A tryptophan on one of the target's strands is the landmark of this site, lying against a helix of the binder. The target is the HPr-rel-A system PqqD family peptide chaperone from Chromatium okenii, possibly a single domain of it, and the binder is an 87-residue miniprotein. All structures and binding effects here are computed, not measured, and may be mistaken.

Target sequence: MHIWRIHSKQSLHWKHWSEQSALYQVDSGETHFLNPLGVVILMQLEANSSNLDQLCERVATEFDCPIDDNLRNQVAASLMRFDELGLVQCQHNEDVIA

Starting binder: MARKIIIRIFNIGGVFIVLLRFDNESLAFLAELTQDPDGVIFSFRSNIEDEEDKKRFRKFKEENEDEVFDALYEAKKEYERLKKELQ

Here is the predicted structure of the unmutated complex.
């Protein structure tokens, strides 16, 4: 089971306008502008780490939309991009008890 | 009074470079713009290699956060406008 979490919570500084959001990552010195899905994903992970399924449930609730393969694919793709940018990290946890 | 933040965007060989110049500083920095193919993320990255210069620019950004965010938002909008015109 893969658990997603914010890489460093203290390093993220948010800015919100009426139609756009951005964040500054202190560790990298980079600034990223995000669509609404990305904002929700990162804010949910700031609150709690989670696996992909849990995150999709939280995202679907926020947007009042169904959980389907399209949503799952979009969330997974966003997580991979955030991982490449150093914003999130994936921890592979295996259950030793079946 | 403090001078405004001046934004210049250059298209050099198909690469878009953003120059930010701040009224209370005699220096500027360059940020390379990148955009995901589907538009999910738009990023400003710096090509600064010198570690002391990196620290100086990070400190400036943190001391002027709102002004830097607003300047980068304007730069993103201008880049999108210019990219649309080139297509």
């Amino acid at each position: 089971m893969h658990i997603w979490r914010i890489h460093s919570k203290q390093s993220l500084h948010w800015k919100h306008w009426s139609e756009q959001s951005a964040l500054y990552q202190v560790d990298s010195g980079e600034t990223h502008f995000l669509n609404p899905l990305g904002v929700v994903i990162l804010m949910q992970l700031e609150a709690n780490s989670s696996n992909l399924d849990q995150l999709c449930e939280r995202v679907a609730t926020e947007f009042d939309c169904p959980i389907d393969d399209n949503l799952r694919n979009q969330v997974a793709a966003s997580l991979m991009r955030f991982d490449e940018l150093g914003l999130v990290q994936c921890q592979h946890n295996e259950d030793v008890i079946a | 009074m403090a001078r405004k933040i001046i934004i210049r965007i250059f298209n050099i060989g198909g690469v878009f470079i953003v120059l930010l110049r701040f009224d209370n500083e005699s220096l500027a920095f360059l940020a390379e713009l990148t955009q995901d193919p589907d538009g999910v993320i738009f990023s400003f990255r710096s090509n600064i290699e010198d570690e002391e210069d990196k620290k100086r620019f990070r400190k400036f950004k943190e001391e002027n956060e709102d002004e830097v965010f607003d300047a980068l938002y304007e730069a993103k909008k201008e880049y999108e406008r210019l990219k649309k015109e080139l297509q």

The binder's fourth strand pairs with the target strand carrying Thr31 and Phe33. Its second helix covers that tryptophan, Trp17, and its first helix reaches the target's Tyr24. Each design makes replacements in the template, meaning the best binder so far. Replaced residues always belong to the binder, and the partners they touch to the target.

## Design 1: Phe69 and Leu72

The second helix takes glutamate in place of Phe69 and tyrosine in place of Leu72. Phe69 rests on the target's Trp14, Lys15, Trp17, Ala22, Leu23, Tyr24 and Thr31, and Leu72 on Thr31 and Phe33. The pair is predicted to impair binding severely. No reliable complex emerges, perhaps because a charge is buried while a larger ring crowds in nearby.

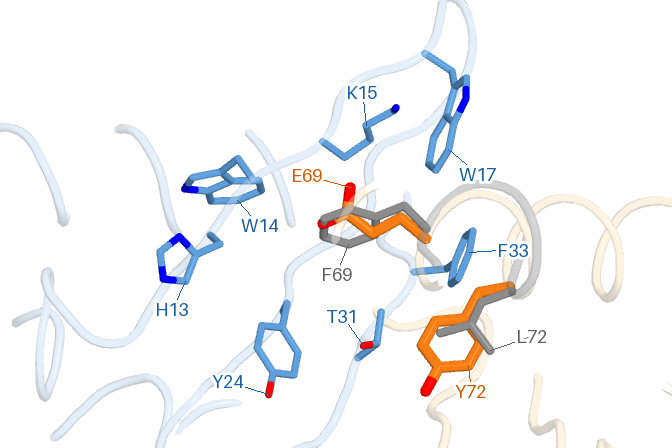
Glutamate in place of Phe69 and tyrosine in place of Leu72, with old side chains gray, new ones orange, and target residues including Trp17, Tyr24 and Phe33 blue. Only one of the repeated predictions is pictured each time, with dashes for its possible hydrogen bonds; some don't hold up in repeat predictions, and the text doesn't count them.

## Design 2: Asp70 and Lys76

Asparagine goes in place of Asp70, which hydrogen-bonds to the target's Trp17, and proline in place of Lys76, which bonds to Gln20 and lies against Phe33. This is expected to hurt badly. The binder cannot be placed with confidence, and proline, which lacks the backbone NH a helix uses, is a plausible cause.

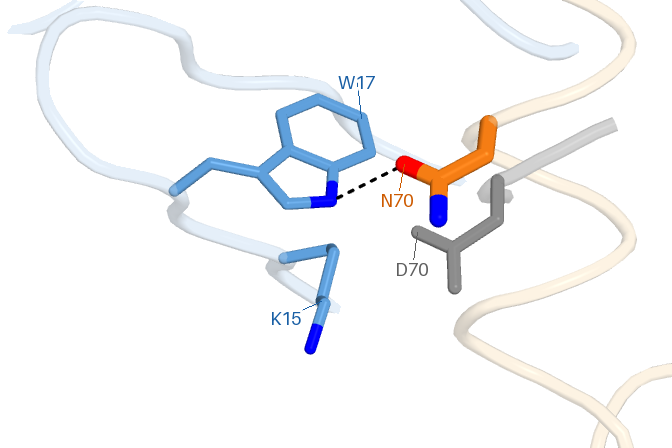
Asparagine in place of Asp70, beside the target's Lys15 and Trp17.

## Design 3: Asp66 and Tyr73

Here glycine stands in place of Asp66, the salt-bridge partner of the target's Lys15, and isoleucine in place of Tyr73, which touches Trp17, Gln20 and Phe33. Binding is predicted to be greatly impaired. The modelled arrangement is too uncertain to show contacts, though flexible glycine and branched isoleucine could both unsettle the second helix.

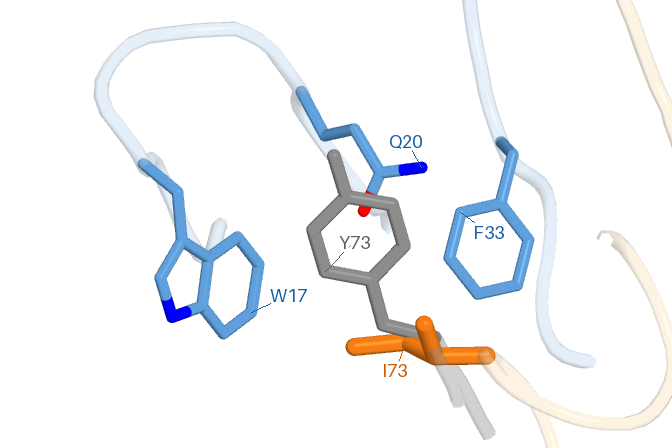
Isoleucine in place of Tyr73, with the target's Trp17, Gln20 and Phe33.

## Design 4: Asp36 and Leu72

This design has alanine in place of Asp36, a loop residue salt-bridged to the target's Arg81, and isoleucine in place of Leu72, over Thr31 and Phe33. Together they are expected to hurt. Isoleucine keeps both partners while alanine only grazes Arg81, making the lost charge pair the likelier explanation.

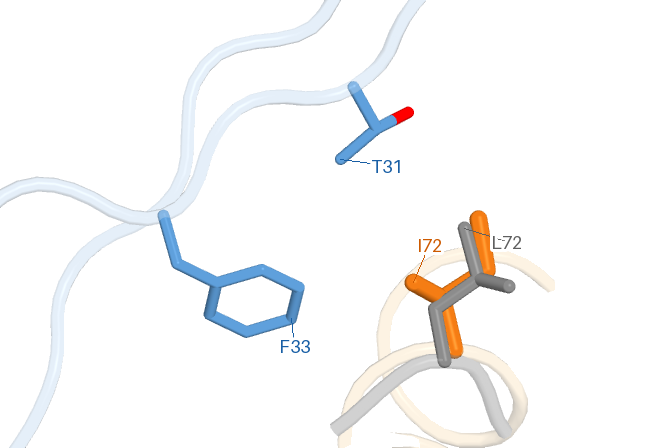
Isoleucine in place of Leu72, near the target's Thr31 and Phe33.

## Design 5: Val40 and Lys61

Serine comes in place of Val40, whose loop backbone bonds to that of the target's Asn35, and phenylalanine in place of Lys61, which reaches from the first helix to Tyr24 and the Gly29 backbone. The combination is predicted to improve binding and becomes the template. Ser40 keeps the backbone bond, Phe61 gives up Gly29 but stays on Tyr24, and the binder's Phe42 settles against Phe33. An aromatic partner may suit Tyr24, although serine could contribute too.

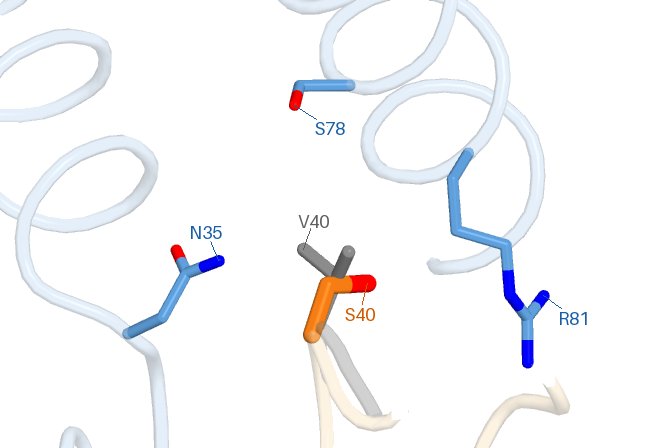
Serine in place of Val40, with the target's Asn35, Ser78 and Arg81.

## Design 6: Phe61 and Lys76

The replacements are tryptophan in place of Phe61, on the target's Tyr24, and alanine in place of Lys76, on Gln20 and Phe33. They are expected to hurt. Tryptophan still meets Tyr24, but alanine makes no lasting contact, and the binder's Ile41 parts from Arg81. Losing lysine's reach may matter, as may the bulkier ring.

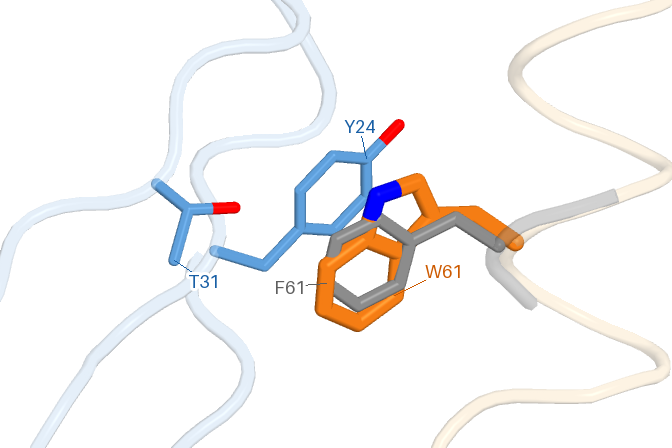
Tryptophan in place of Phe61, beside the target's Tyr24 and Thr31.

## Design 7: Ile41 and Asp70

Glutamine goes in place of Ile41, a strand residue nestled among the target's Leu34, Arg81, Phe82 and Leu85, and valine in place of Asp70, the partner of Trp17. The prediction is impaired binding. Gln41 hydrogen-bonds to His32 and keeps only Leu34 of the old partners, while Val70 hardly reaches Trp17. A polar group in greasy surroundings and the missing Trp17 bond are both possible costs.

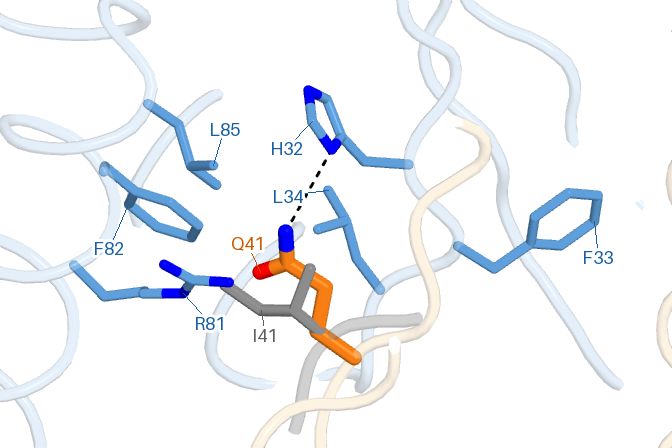
Glutamine in place of Ile41, among the target's His32, Leu34, Phe82 and Leu85.

## Design 8: Phe69 and Asp70

Tyrosine sits in place of Phe69, on the broad target patch between Trp17 and Tyr24, and serine in place of Asp70, which bonds to Trp17. This is expected to hurt greatly. Tyr69 bonds to the backbones of His13 and Tyr24 but leaves Trp14 and Leu23, and serine scarcely meets Trp17. The binder's Lys76 also loses its bond to Gln20. Accommodating tyrosine's hydroxyl may shift the helix at a cost the new bonds cannot repay.

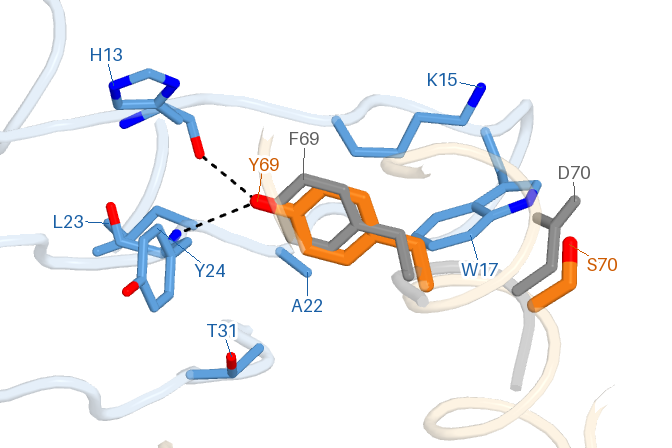
Tyrosine in place of Phe69 and serine in place of Asp70, with the target's His13, Trp17 and Tyr24.

## Design 9: Ile41 and Glu62

Glutamine again stands in place of Ile41, by the target's Leu34 and Phe82, now with tryptophan in place of Glu62, a first-helix residue that brushes His13, Tyr24 and Val26. These are predicted to impair binding. Gln41 holds only His32 and Leu34, and tryptophan finds no steady partner. The repeat casts suspicion on a polar residue at 41 without isolating it.

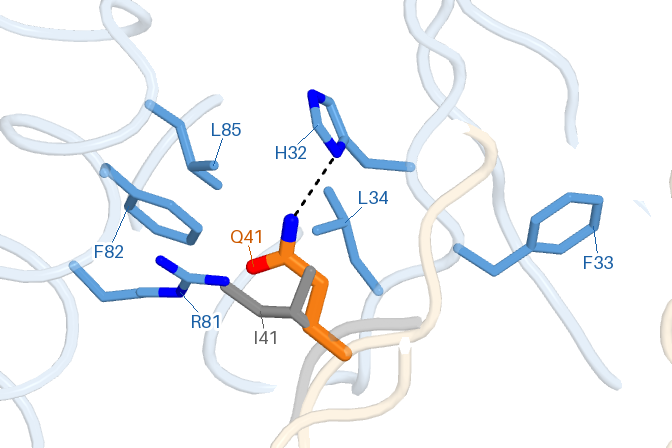
Glutamine in place of Ile41, near the target's His32, Leu34 and Arg81.

## Design 10: Ile41 and Glu65

The binder takes glutamate in place of Ile41, in the same nonpolar target cluster, and phenylalanine in place of Glu65, which hydrogen-bonds to His13 from the second helix. Predicted binding is sharply impaired. Glu41 retains only Leu34, while Phe65 touches His13 and Tyr24 without the hydrogen bond. Stripping water from a carboxylate beside nonpolar residues is probably costly.

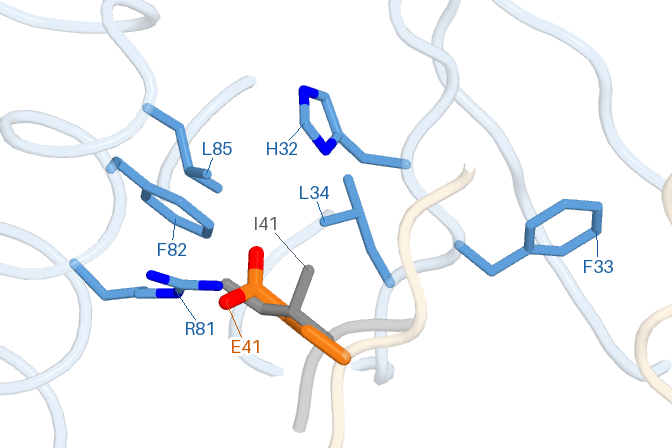
Glutamate in place of Ile41, with the target's Leu34, Arg81, Phe82 and Leu85.

## Design 11: Ser40 and Phe69

Histidine goes in place of Ser40, backbone-paired with the target's Asn35, and tryptophan in place of Phe69, between Trp17 and Tyr24. The change is expected to hurt. Histidine adds a bond to Asn35 and tryptophan keeps most of the patch, but the binder's Glu65 and Asp66 let go of His13 and Lys15. The larger ring may lever that part of the helix away.

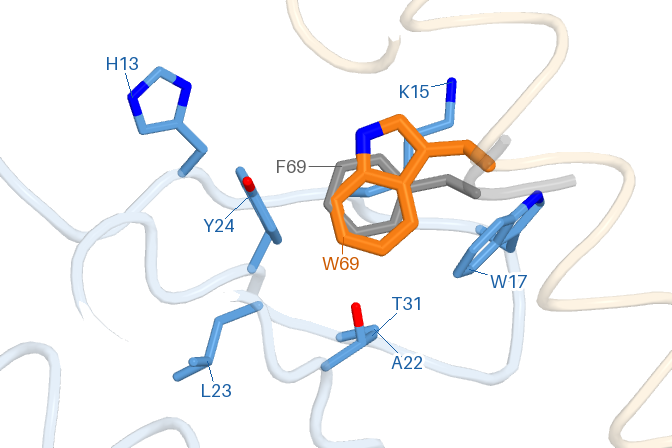
Tryptophan in place of Phe69, among the target's Lys15, Trp17 and Tyr24.

## Design 12: Ser40 and Phe44

Histidine in place of Ser40, at the target's Asn35, now accompanies tryptophan in place of Phe44, which pairs with the Thr31 backbone and leans on Phe33. The two are predicted to impair binding. Those contacts all persist and histidine gains a bond to Asn35, so the contacts do not explain the result.

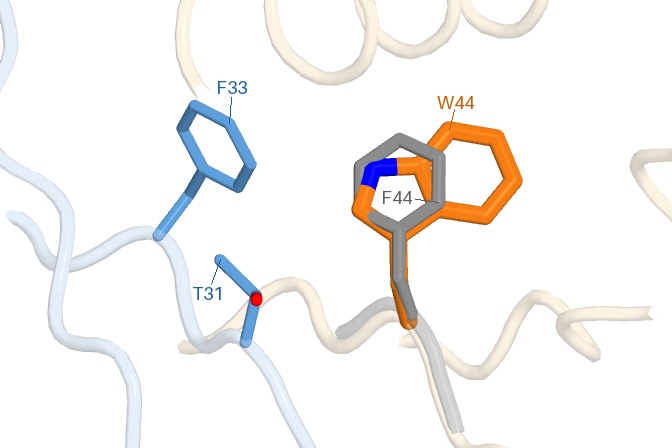
Tryptophan in place of Phe44, beside the target's Thr31 and Phe33.

## Design 13: Glu65 and Tyr73

Lysine comes in place of Glu65, bonded to the target's His13, and glutamine in place of Tyr73, against Trp17, Gln20 and Phe33. Little change in binding is expected, and the template stays. Lysine touches His13 without bonding, while glutamine keeps Trp17 and Phe33 and hydrogen-bonds to the former. Both positions may be tolerant, or a gain may offset a loss.

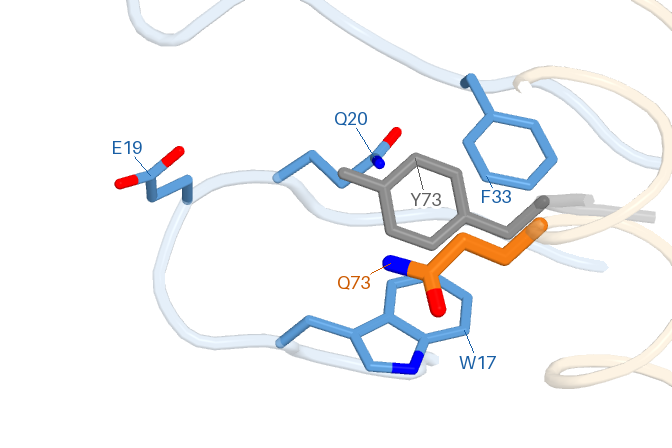
Glutamine in place of Tyr73, with the target's Trp17, Gln20 and Phe33.

## Design 14: Phe42 and Glu62

Valine stands in place of Phe42, which meets the target's Phe33 through both backbone and ring, and leucine in place of Glu62, only loosely near His13, Tyr24 and Val26. This is expected to help, and both are carried forward. Valine keeps the backbone bond and leucine fits against His13 and Tyr24, although the binder's Ile41 leaves Arg81 and Leu85. Valine's preference for strands and leucine's nonpolar cover for the rings could each contribute.

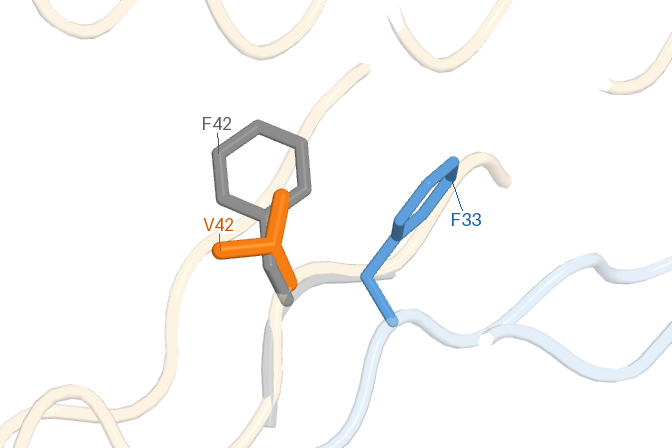
Valine in place of Phe42, next to the target's Phe33.

## Design 15: Ser46 and Phe57

The fourth strand takes proline in place of Ser46, which skims the target's Gly29, and the first helix tyrosine in place of Phe57, which skims Tyr24 and Gly29. Binding is predicted to improve, making this the template. Proline rests on Gly29 and Glu30, whereas tyrosine remains peripheral. Closer packing and a stiffer backbone at 46 may be responsible, though neither replacement is tried alone.

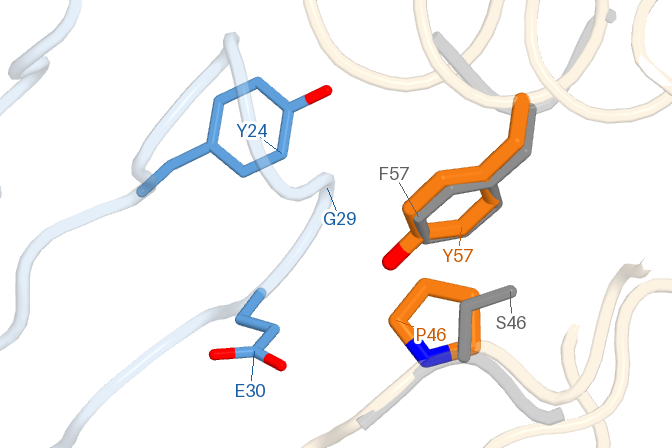
Proline in place of Ser46 and tyrosine in place of Phe57, with the target's Tyr24, Gly29 and Glu30.

## Design 16: Phe44 and Phe61

Histidine goes in place of Phe44, on the target's Thr31 backbone and Phe33, and glutamine in place of Phe61, on Tyr24. The pair is expected to hurt. Gln61 keeps Tyr24 and bonds to Thr31, but His44 trades both old contacts for a bond to Glu30. The binder's Ser40 loses its backbone pairing, and its Ile41 leaves Leu34 and Phe82, suggesting that the strand slips.

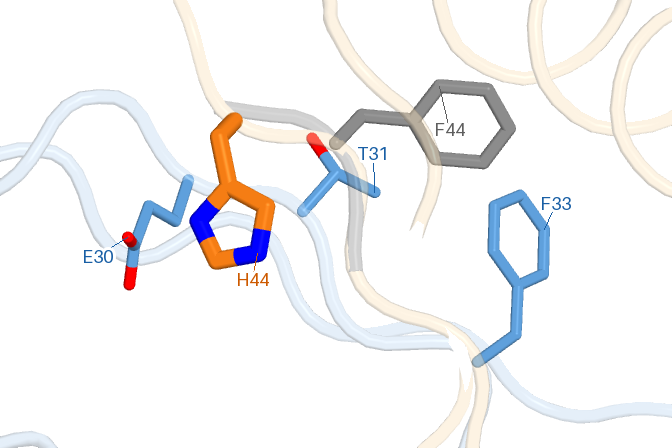
Histidine in place of Phe44, near the target's Glu30, Thr31 and Phe33.

## Design 17: Ile41 and Phe69

This design puts valine in place of Ile41, now on the target's Leu34 and Phe82, and leucine in place of Phe69, on the broad patch around Trp17. Predicted binding is about the same, so neither is kept. Valine touches His32 and Leu34, leucine just Lys15 and Trp17, and the binder's Asp70 gains a salt bridge to Lys15. Smaller nonpolar residues seem acceptable, perhaps because neighbours compensate.

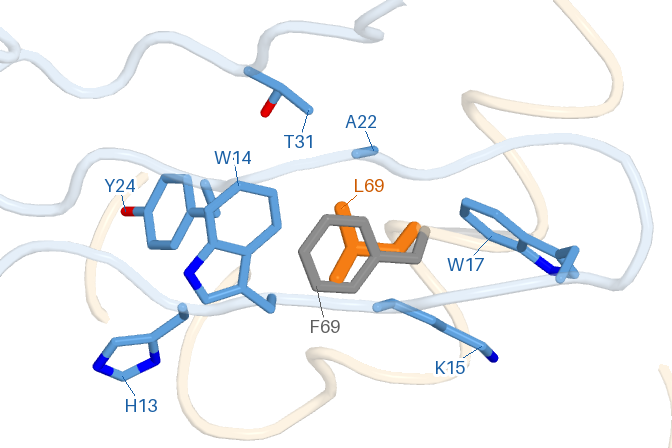
Leucine in place of Phe69, with the target's Lys15, Trp17 and Tyr24.

## Design 18: Phe69 and Asp70

Methionine sits in place of Phe69, on that same patch, and glutamine in place of Asp70, bonded to the target's Trp17. They are expected neither to help nor to hurt, and the template stands. Methionine reaches Lys15, Trp17, Leu23 and Tyr24, and glutamine preserves the bond. Each apparently supplies enough of the original chemistry.

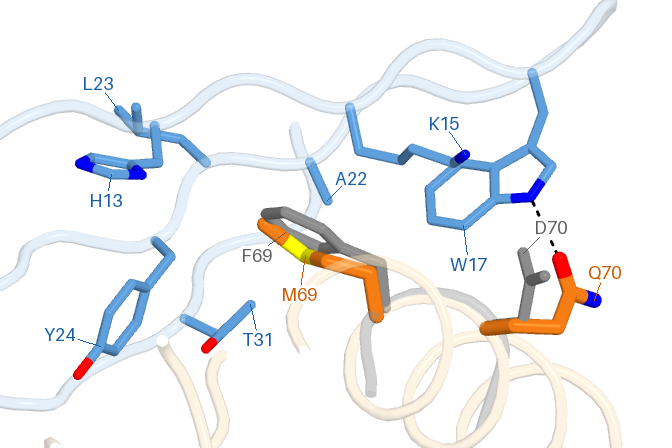
Methionine in place of Phe69 and glutamine in place of Asp70, beside the target's Lys15, Trp17 and Tyr24.

## Design 19: Ile41 and Asp66

Valine in place of Ile41, on the target's Leu34 and Phe82, comes with glutamine in place of Asp66, salt-bridged to Lys15. Binding is predicted to hold steady, leaving the template unchanged. Valine again meets His32 and Leu34, while glutamine lies along Lys15 and hydrogen-bonds to it. A neutral polar partner may therefore be enough for this lysine.

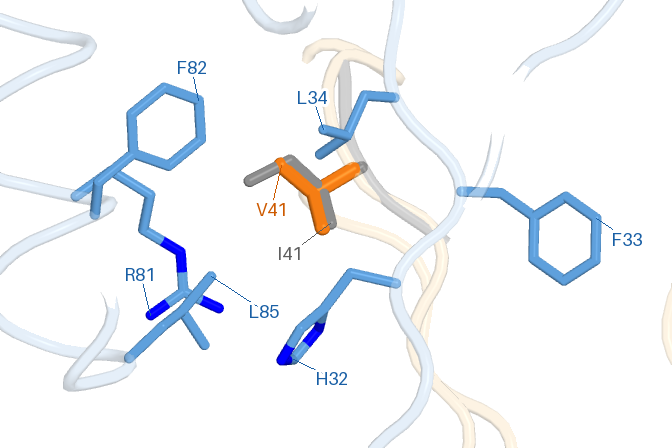
Valine in place of Ile41, among the target's His32, Leu34 and Phe82.

## What the predictions favor

The best overall is design 15, which is predicted to bind far better than the starting binder. It carries Ser40, Val42, Pro46, Tyr57, Phe61 and Leu62, and its interface is modelled with confidence.

Final binder: MARKIIIRIFNIGGVFIVLLRFDNESLAFLAELTQDPDGSIVSFRPNIEDEEDKKRYRKFFLENEDEVFDALYEAKKEYERLKKELQ

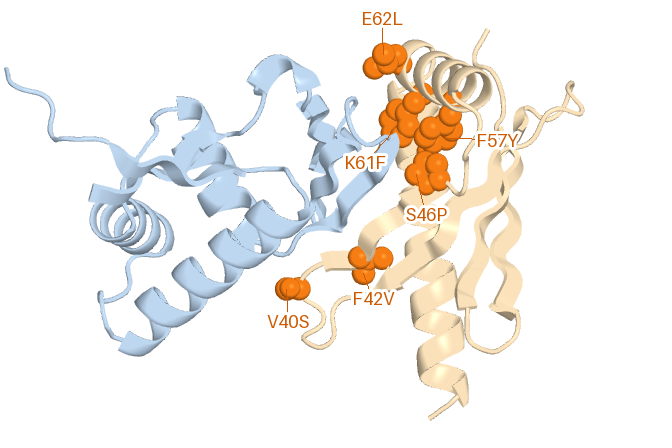
The whole final complex, with the target pale blue, the binder pale orange and side chains that differ from the start as orange spheres.

Because replacements always come in pairs, preferences at single positions are inferences. The predictions favor a binder strand whose backbone, at positions 40, 42 and 44, pairs with the target's Asn35, Phe33 and Thr31. Along it they favor isoleucine or valine at 41 against Leu34 and phenylalanine at 44 against Phe33, with valine sufficient at 42 and proline fitting at 46. Nearby, the binder's Asp36 appears worth keeping for the target's Arg81.

On the helices, they favor nonpolar residues at 61 and 62 around the target's Tyr24, and a medium-sized nonpolar residue at 69 beside Trp17, where phenylalanine, leucine and methionine fare similarly. Positions 66 and 70 suit aspartate or glutamine, which can bond to the target's Lys15 and Trp17. The binder's Leu72, Tyr73 and Lys76 cover Phe33, and glutamine seems acceptable at 73.

The predictions disfavor designs with polar or charged residues at 41, glutamate, tyrosine or tryptophan at 69, histidine at 40, histidine or tryptophan at 44, or glycine or proline in the second helix. Extra hydrogen bonds are no guarantee of better predicted binding, particularly when they come at the expense of nonpolar fit or strand pairing.